# Mutating a minibinder against a Dyella host attachment protein

A cysteine on a β-strand marks this site on the host attachment protein from Dyella, flanked by hydrophobic side chains and several arginines. A helical minibinder of 92 residues was mutated against it in steps, each compared with the best design so far, the baseline. All structures and effects came from comparing predicted interfaces, not from measurement.

Target sequence: MTHSTWVLITDAARARLFEISAQDGMAEVACFSSPARRTVTPDHDFNDRLPRTQDSRSSHRHAIQPHTTVREKAEQQFARTVADELESGAERKQYDHLILVAPPRFLGVLREQLPETLSRRVVGEIQHDLVSASTQELNERLREAFPREFRHGPS

Starting binder: GLRALIREARRILRRSRRVARRFKNGDADPRELRRALKQLISMDFKLMEITADIVENADDDDPELWALADEMASLSEQMYLLAREMRDLLHQ

This is the structural model for those sequences.
Amino acid sequence: MTHSTWVLITDAARARLFEISAQDGMAEVACFSSPARRTVTPDHDFNDRLPRTQDSRSSHRHAIQPHTTVREKAEQQFARTVADELESGAERKQYDHLILVAPPRFLGVLREQLPETLSRRVVGEIQHDLVSASTQELNERLREAFPREFRHGPS
Amino acid sequence: GLRALIREARRILRRSRRVARRFKNGDADPRELRRALKQLISMDFKLMEITADIVENADDDDPELWALADEMASLSEQMYLLAREMRDLLHQ
Repeated sequence: MTHSTWVLITDAARARLFEISAQDGMAEVACFSSPARRTVTPDHDFNDRLPRTQDSRSSHRHAIQPHTTVREKAEQQFARTVADELESGAERKQYDHLILVAPPRFLGVLREQLPETLSRRVVGEIQHDLVSASTQELNERLREAFPREFRHGPS
Repeated sequence: GLRALIREARRILRRSRRVARRFKNGDADPRELRRALKQLISMDFKLMEITADIVENADDDDPELWALADEMASLSEQMYLLAREMRDLLHQ
């Protein structure tokens, strides 16, 4: 098996997934967004949305904070989606080590979704929202913080 | 414009599907697949950011804009599924 490290860089709205390998260094391998975009599938009918725009304008514009519970639920669902991708990669033996980069609150939400077996793969965390950081900046910060993951040696 | 971006996204999706098929048939190497994957993810991220911005900030009474957002969201889902497949091919 190859010894690969995955780096998840996420906040409550967006996630970027990178793989560190000897051949390619750090390469982006997936991205996700919170949460409504992942409910649109090829078999969803866009016509269901068009009638909603005519009706939703006057009936929904001033709804009382419907977003507090919806936002929390969307956050939990997004964390579940991200966790499922990490679990799938681990099951397929695509990485051995995991680095989590997220703001402190969402990092907590995410860690609640991770099973113990996956949590044991976590070799480091950065408690910061770096989703919008350039690949150059990410590479520099990650090499400084986790130099062993960029080297080929016994772990 | 958004229509030009959507046309570019469709081109990238088609190219990436071709690369994935050629790889399965032994007619492409892993570097070509990785390059296609990188392009696919880069476009998917752009689509997701623009769609999210429309959902958060746009006026509900602009049906053409919302139709474009729906189209971008659909492309993003197709790109996500293809990216997962390409990643699996690279690790088999």

Mutated residues belong to the binder, and the residues they contact belong to the target.

## Alanine in place of Met48, arginine in place of His91

Met48, in the binder's second helix, lay against target Cys31, Phe32 and Ser33. His91, in the third, hydrogen-bonded to Glu19 and touched Gln94. The calculation disfavored the pair and could not place the variant reliably. Losing methionine's hydrophobic bulk may have contributed.

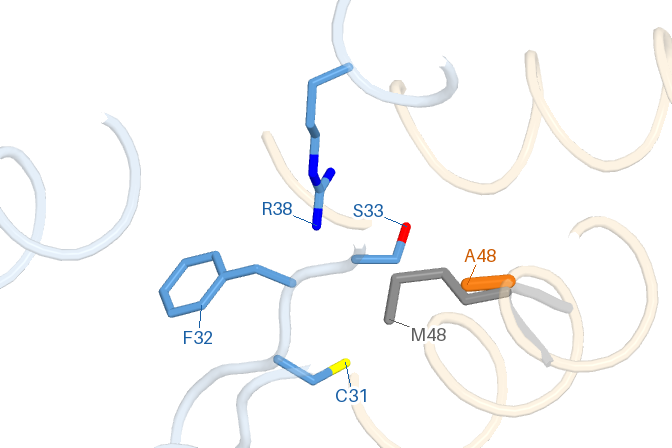
Alanine (orange) in place of Met48 (gray), overlaid on the earlier pose, with target Cys31, Phe32 and Ser33 (blue). Here and below, any dashes link polar atoms that lie close in one sampled model; the text follows the consensus of the predictions, so the two can differ.

## Isoleucine in place of Asp70, histidine in place of Ala73, glutamate in place of Asp88

Along the third helix, Asp70 had no stable partner, Ala73 grazed Val40, and Asp88 formed a salt bridge with Arg92 and a hydrogen bond with Gln94. The variant underperformed in silico. Its position was too uncertain to single out a cause.

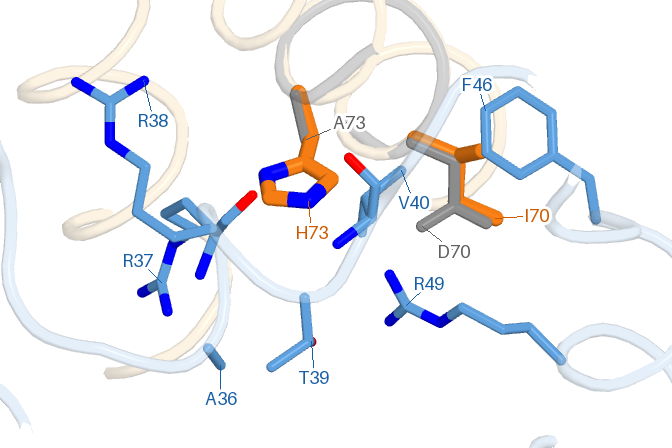
Isoleucine in place of Asp70 and histidine in place of Ala73, overlaid on the earlier pose near target Arg38 and Val40.

## Phenylalanine in place of Leu37

Leu37, in the second helix, only brushed Val29. The mutation was predicted to weaken binding, and no dependable arrangement emerged to explain why.

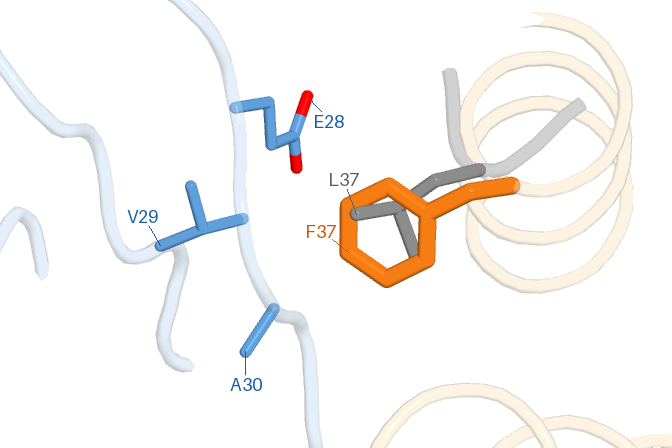
Phenylalanine in place of Leu37, beside target Glu28, Val29 and Ala30.

## Tryptophan in place of Phe45, histidine in place of Glu77

Phe45, in the second helix, rested against Arg16, Cys31 and Val131, while Glu77, in the third, formed a salt bridge with Arg38. This variant was predicted to bind far better and became the baseline. The binder shifted, Trp45 added Arg14 to the earlier contacts, and His77 kept only faint contact with Arg38. The broader indole plausibly covered the arginine side chains better, although neither mutation was tested alone.

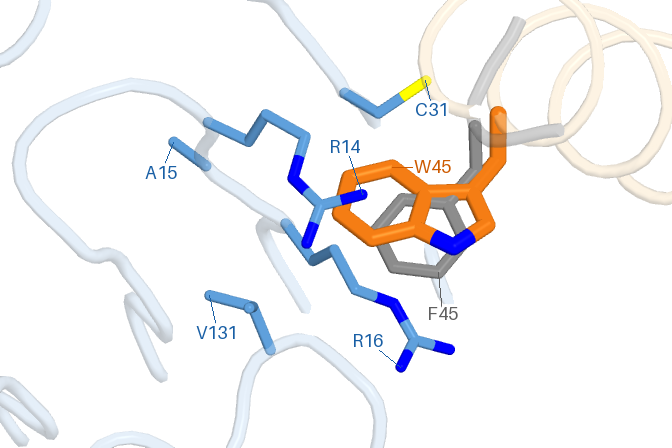
Tryptophan in place of Phe45, among target Arg14, Arg16, Cys31 and Val131.

## Asparagine in place of Asp88, valine in place of His91

Near the binder's C-terminus, Asp88 engaged Arg92 and Gln94, and His91 engaged Glu19 and Gln94. Together these mutations were expected to hurt. In a shifted pose, Asn88 hydrogen-bonded to Arg92 without the salt bridge and lost Gln94. Val91 still touched Gln94 but could not bond to Glu19. The combined loss of polar contacts may explain the result.

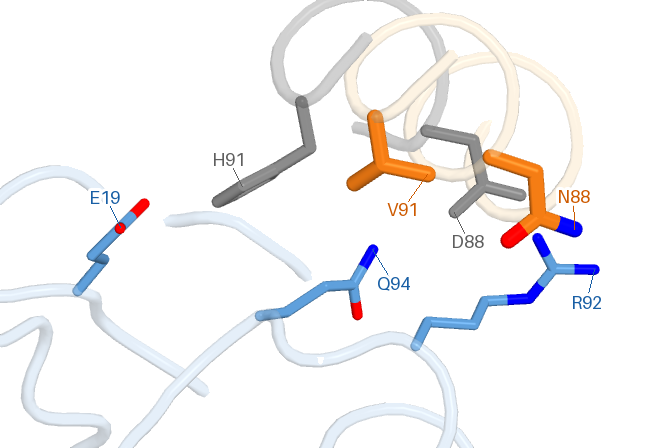
Asparagine in place of Asp88 and valine in place of His91, with target Glu19, Arg92 and Gln94.

## Histidine in place of Arg34, aspartate in place of Glu49

Both second-helix residues formed salt bridges, Arg34 with Asp24 and Glu49 with Arg14. The calculation strongly disfavored the pair and left the binder's placement unresolved. The shorter side chains may have fallen short of their partners.

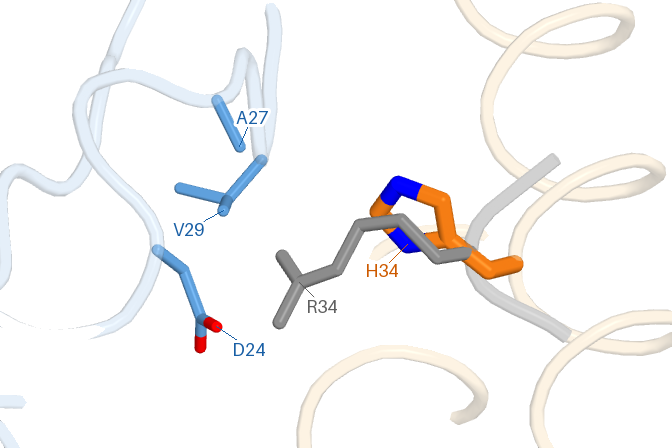
Histidine in place of Arg34, near target Asp24, Ala27 and Val29.

## Asparagine in place of Asp44, histidine in place of Tyr80, asparagine in place of Asp88

Asp44, in the second helix, touched Cys31. In the third, Tyr80 lay against Phe32 and hydrogen-bonded to Glu85, and Asp88 still paired with Arg92. The variant outperformed the baseline in silico by a wide margin and replaced it.

As the binder shifted, Asn44 gained a hydrogen bond to the Cys31 backbone. His80 retained Phe32 and the bond to Glu85, while Asn88 touched Arg92 and bonded to Gln94. Binder Met48 also reached Arg14, and Ile41 left Cys31. A neutral amide, able to both donate and accept hydrogen bonds, probably suited the strand better than a carboxylate, but its contribution was not isolated.

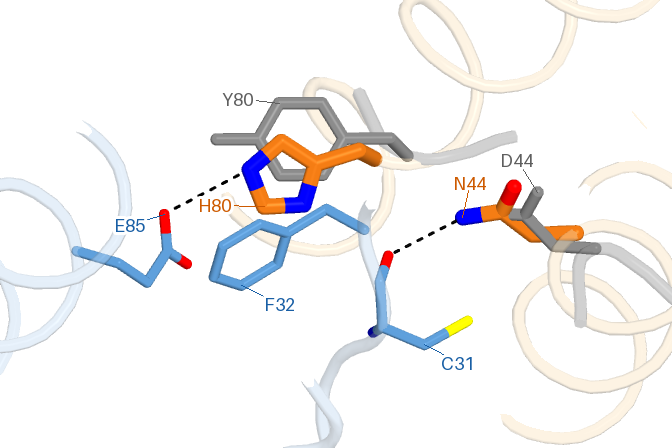
Asparagine in place of Asp44 and histidine in place of Tyr80, with target Cys31, Phe32 and Glu85.

## Alanine in place of Asn44, tryptophan in place of Met48, glutamate in place of Asp70

Asn44 bonded to the Cys31 backbone, Met48 spanned Arg14 and Cys31 through Ser33, and Asp70 skimmed Arg38. Predicted binding was far worse, with no trustworthy placement. Alanine cannot form that side-chain hydrogen bond, and tryptophan may have crowded the strand.

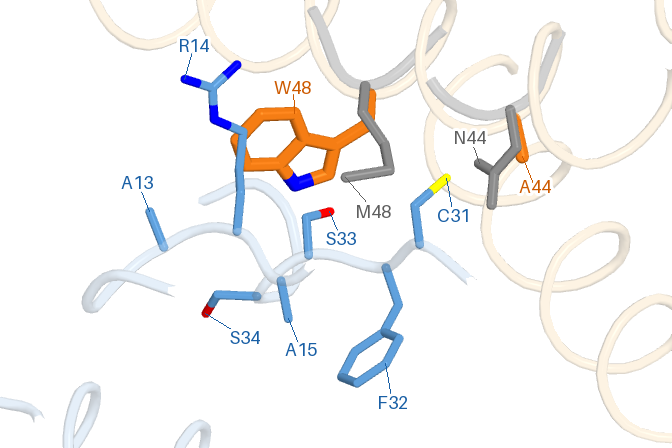
Alanine in place of Asn44 and tryptophan in place of Met48, overlaid on the earlier pose near target Arg14, Cys31 and Phe32.

## Alanine in place of Met48, aspartate in place of Trp66

Met48 covered the same patch, and Trp66, in the third helix, lightly touched Arg38. These mutations were expected to hurt greatly. Ala48 kept only marginal contact with Arg14 and Ser33, while Asp66 formed a salt bridge with Arg37. That charge pair apparently could not offset the removal of two large hydrophobic side chains.

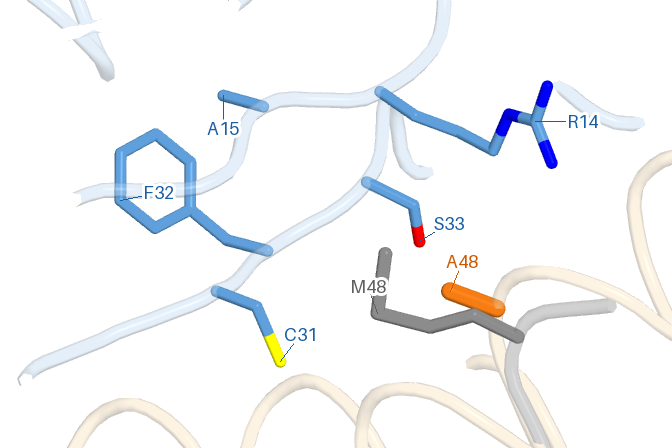
Alanine in place of Met48, facing target Arg14, Cys31, Phe32 and Ser33.

## Glutamate in place of Gln92

The binder's last residue, Gln92, had no lasting contact. Predicted binding was essentially unchanged, and the baseline stayed. Glutamate likewise found no steady partner, so its charge probably had little to act on.

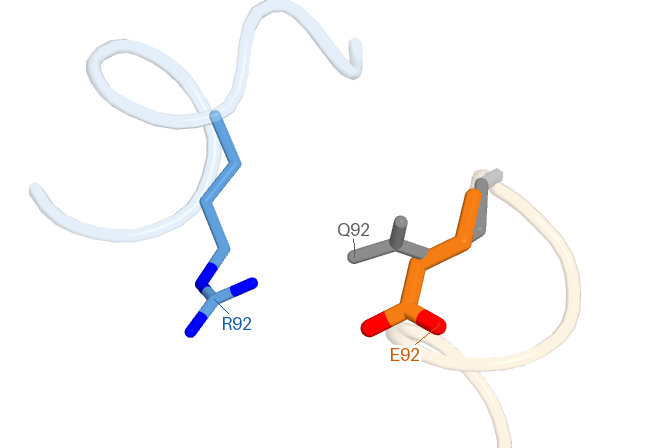
Glutamate in place of binder Gln92, shown with target Arg92.

## Phenylalanine in place of Leu37, on the later baseline

Leu37 by now made no consistent contact. This time the calculation favored the mutation, and it was carried forward. Phe37 settled against Val29 and the pose shifted. Binder Thr51 and Val55 met Val40, Ala52 met Arg14, and Met48 left Ser33. Since the same mutation was disfavored earlier, the intervening changes presumably positioned the helix to use the larger ring.

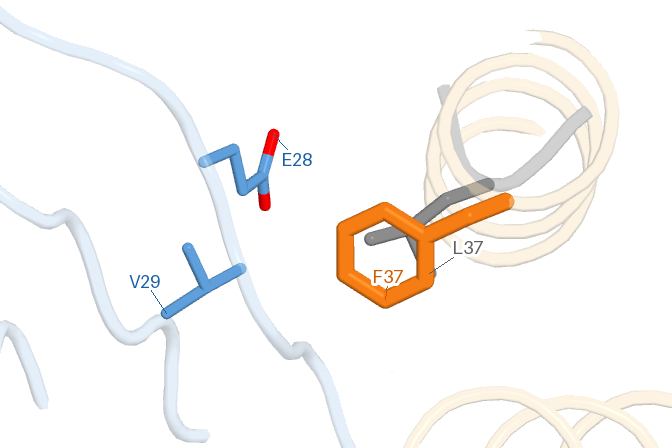
Phenylalanine in place of Leu37, with target Glu28 and Val29.

## Methionine in place of Asn44, leucine in place of Arg87

Asn44 held its backbone bond. Arg87, in the third helix, lay against Trp6, formed a salt bridge with Glu85, and hydrogen-bonded to Gln94 and the Val29 backbone. The pair was predicted to weaken binding sharply, and the model could not settle on a complex. Neither hydrophobic replacement could supply those polar bonds, a likely cause.

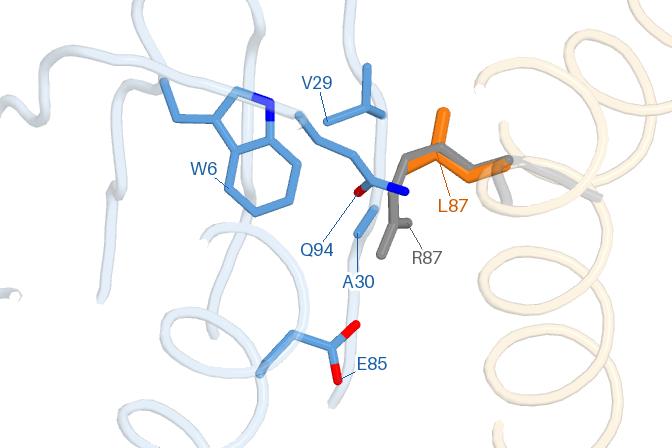
Leucine in place of Arg87, overlaid on the earlier pose near target Trp6, Val29, Glu85 and Gln94.

## Valine in place of Ile41, glutamine in place of Glu49

In the second helix, Ile41 covered Glu28, Val29 and Ala30, while Glu49 now only grazed Arg14. The variant performed comparably in silico and was not kept. Val41 lost Ala30, Gln49 remained peripheral, and binder Trp66 gained a backbone hydrogen bond with Thr41. These small changes may have balanced out.

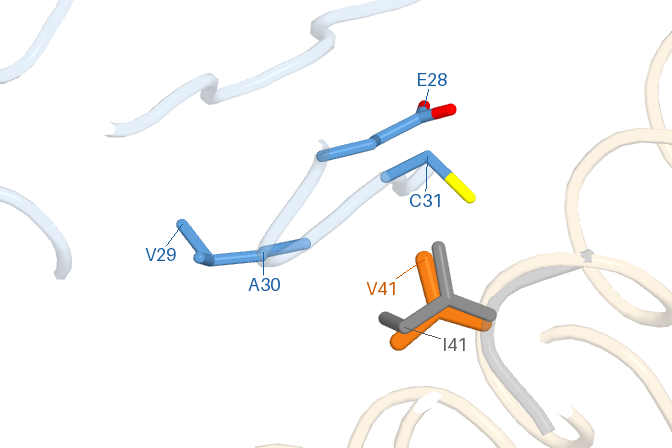
Valine in place of Ile41, along target Glu28 through Cys31.

## Tyrosine in place of Ala69

Ala69, in the third helix, sat at the fringe of Val40. The calculation showed no clear preference, so alanine stayed. Tyr69 brushed Arg37 and Arg38, while binder Thr51, Val55 and Trp66 lost Val40, suggesting that those loop contacts contributed little.

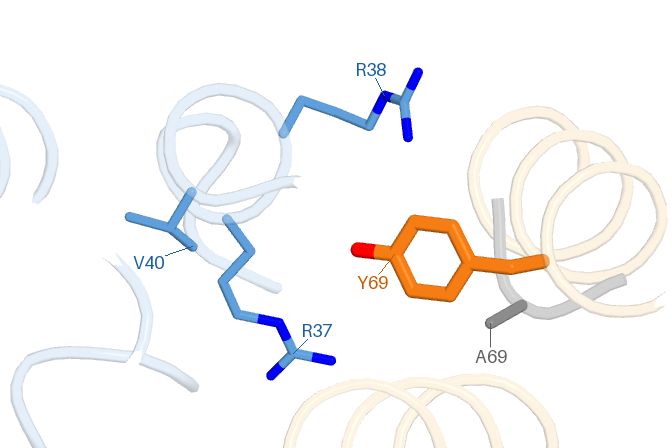
Tyrosine in place of Ala69, near target Arg37, Arg38 and Val40.

## Proline in place of Asp60, phenylalanine in place of His80

Asp60, in a binder loop, touched Pro42, and His80 contacted Phe32 and bonded to Glu85. The pair was expected neither to help nor to hurt, and was not adopted. Pro60 drew away from Pro42, and binder Asp70 lost Thr39. Phe80 lay against both Phe32 and Glu85, so ring packing may have compensated for the hydrogen bond.

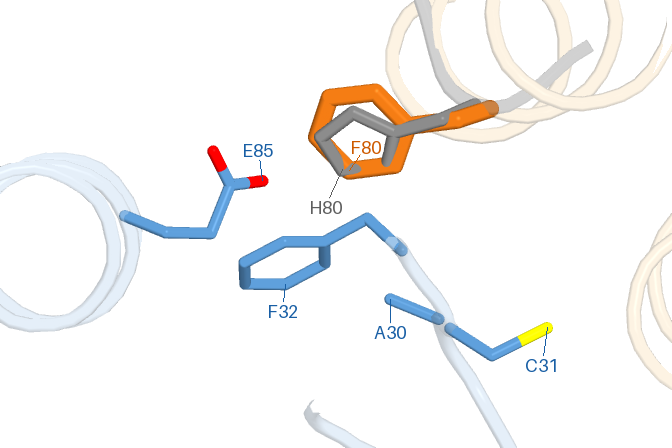
Phenylalanine in place of His80, beside target Phe32 and Glu85.

## The final design and the target's preferences

The best design carried Phe37, Asn44, Trp45, His77, His80 and Asn88. It was predicted to bind far better than the start, with a confidently modelled interface.

Final binder: GLRALIREARRILRRSRRVARRFKNGDADPRELRRAFKQLISMNWKLMEITADIVENADDDDPELWALADEMASLSHQMHLLAREMRNLLHQ

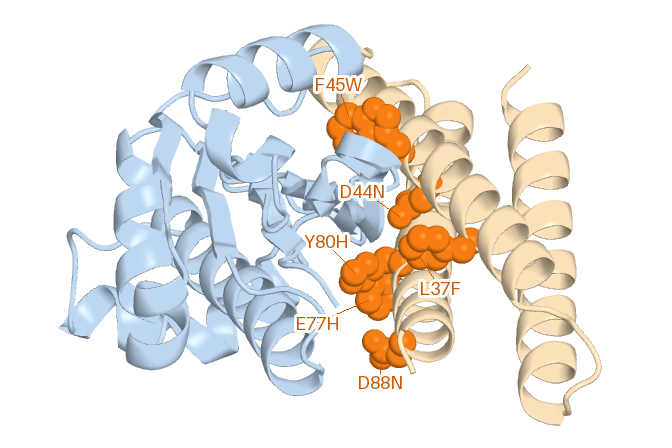
The final complex, with the target pale blue, the binder pale orange and side chains differing from the start as orange spheres.

The predictions favored covering the target's strands around Cys31 with a broad aromatic at binder position 45, a flexible methionine at 48 and a backbone-bonding amide at 44. Target Val29 accepted an aliphatic residue at 41 and, once other mutations were present, phenylalanine at 37. On the binder's third helix, they favored a ring at 80 against target Phe32, arginine at 87 linking Val29, Glu85 and Gln94, and polar residues at 88 and 91 near Arg92 and Gln94. Most of these preferences rested on combined mutations.

The calculation disfavored variants that put alanine or tryptophan at 48, removed the polar groups at 44 and 87, replaced His91, or shortened Arg34 and Glu49 together. Adding charge at the binder's C-terminus or bulk at 69 brought no predicted gain.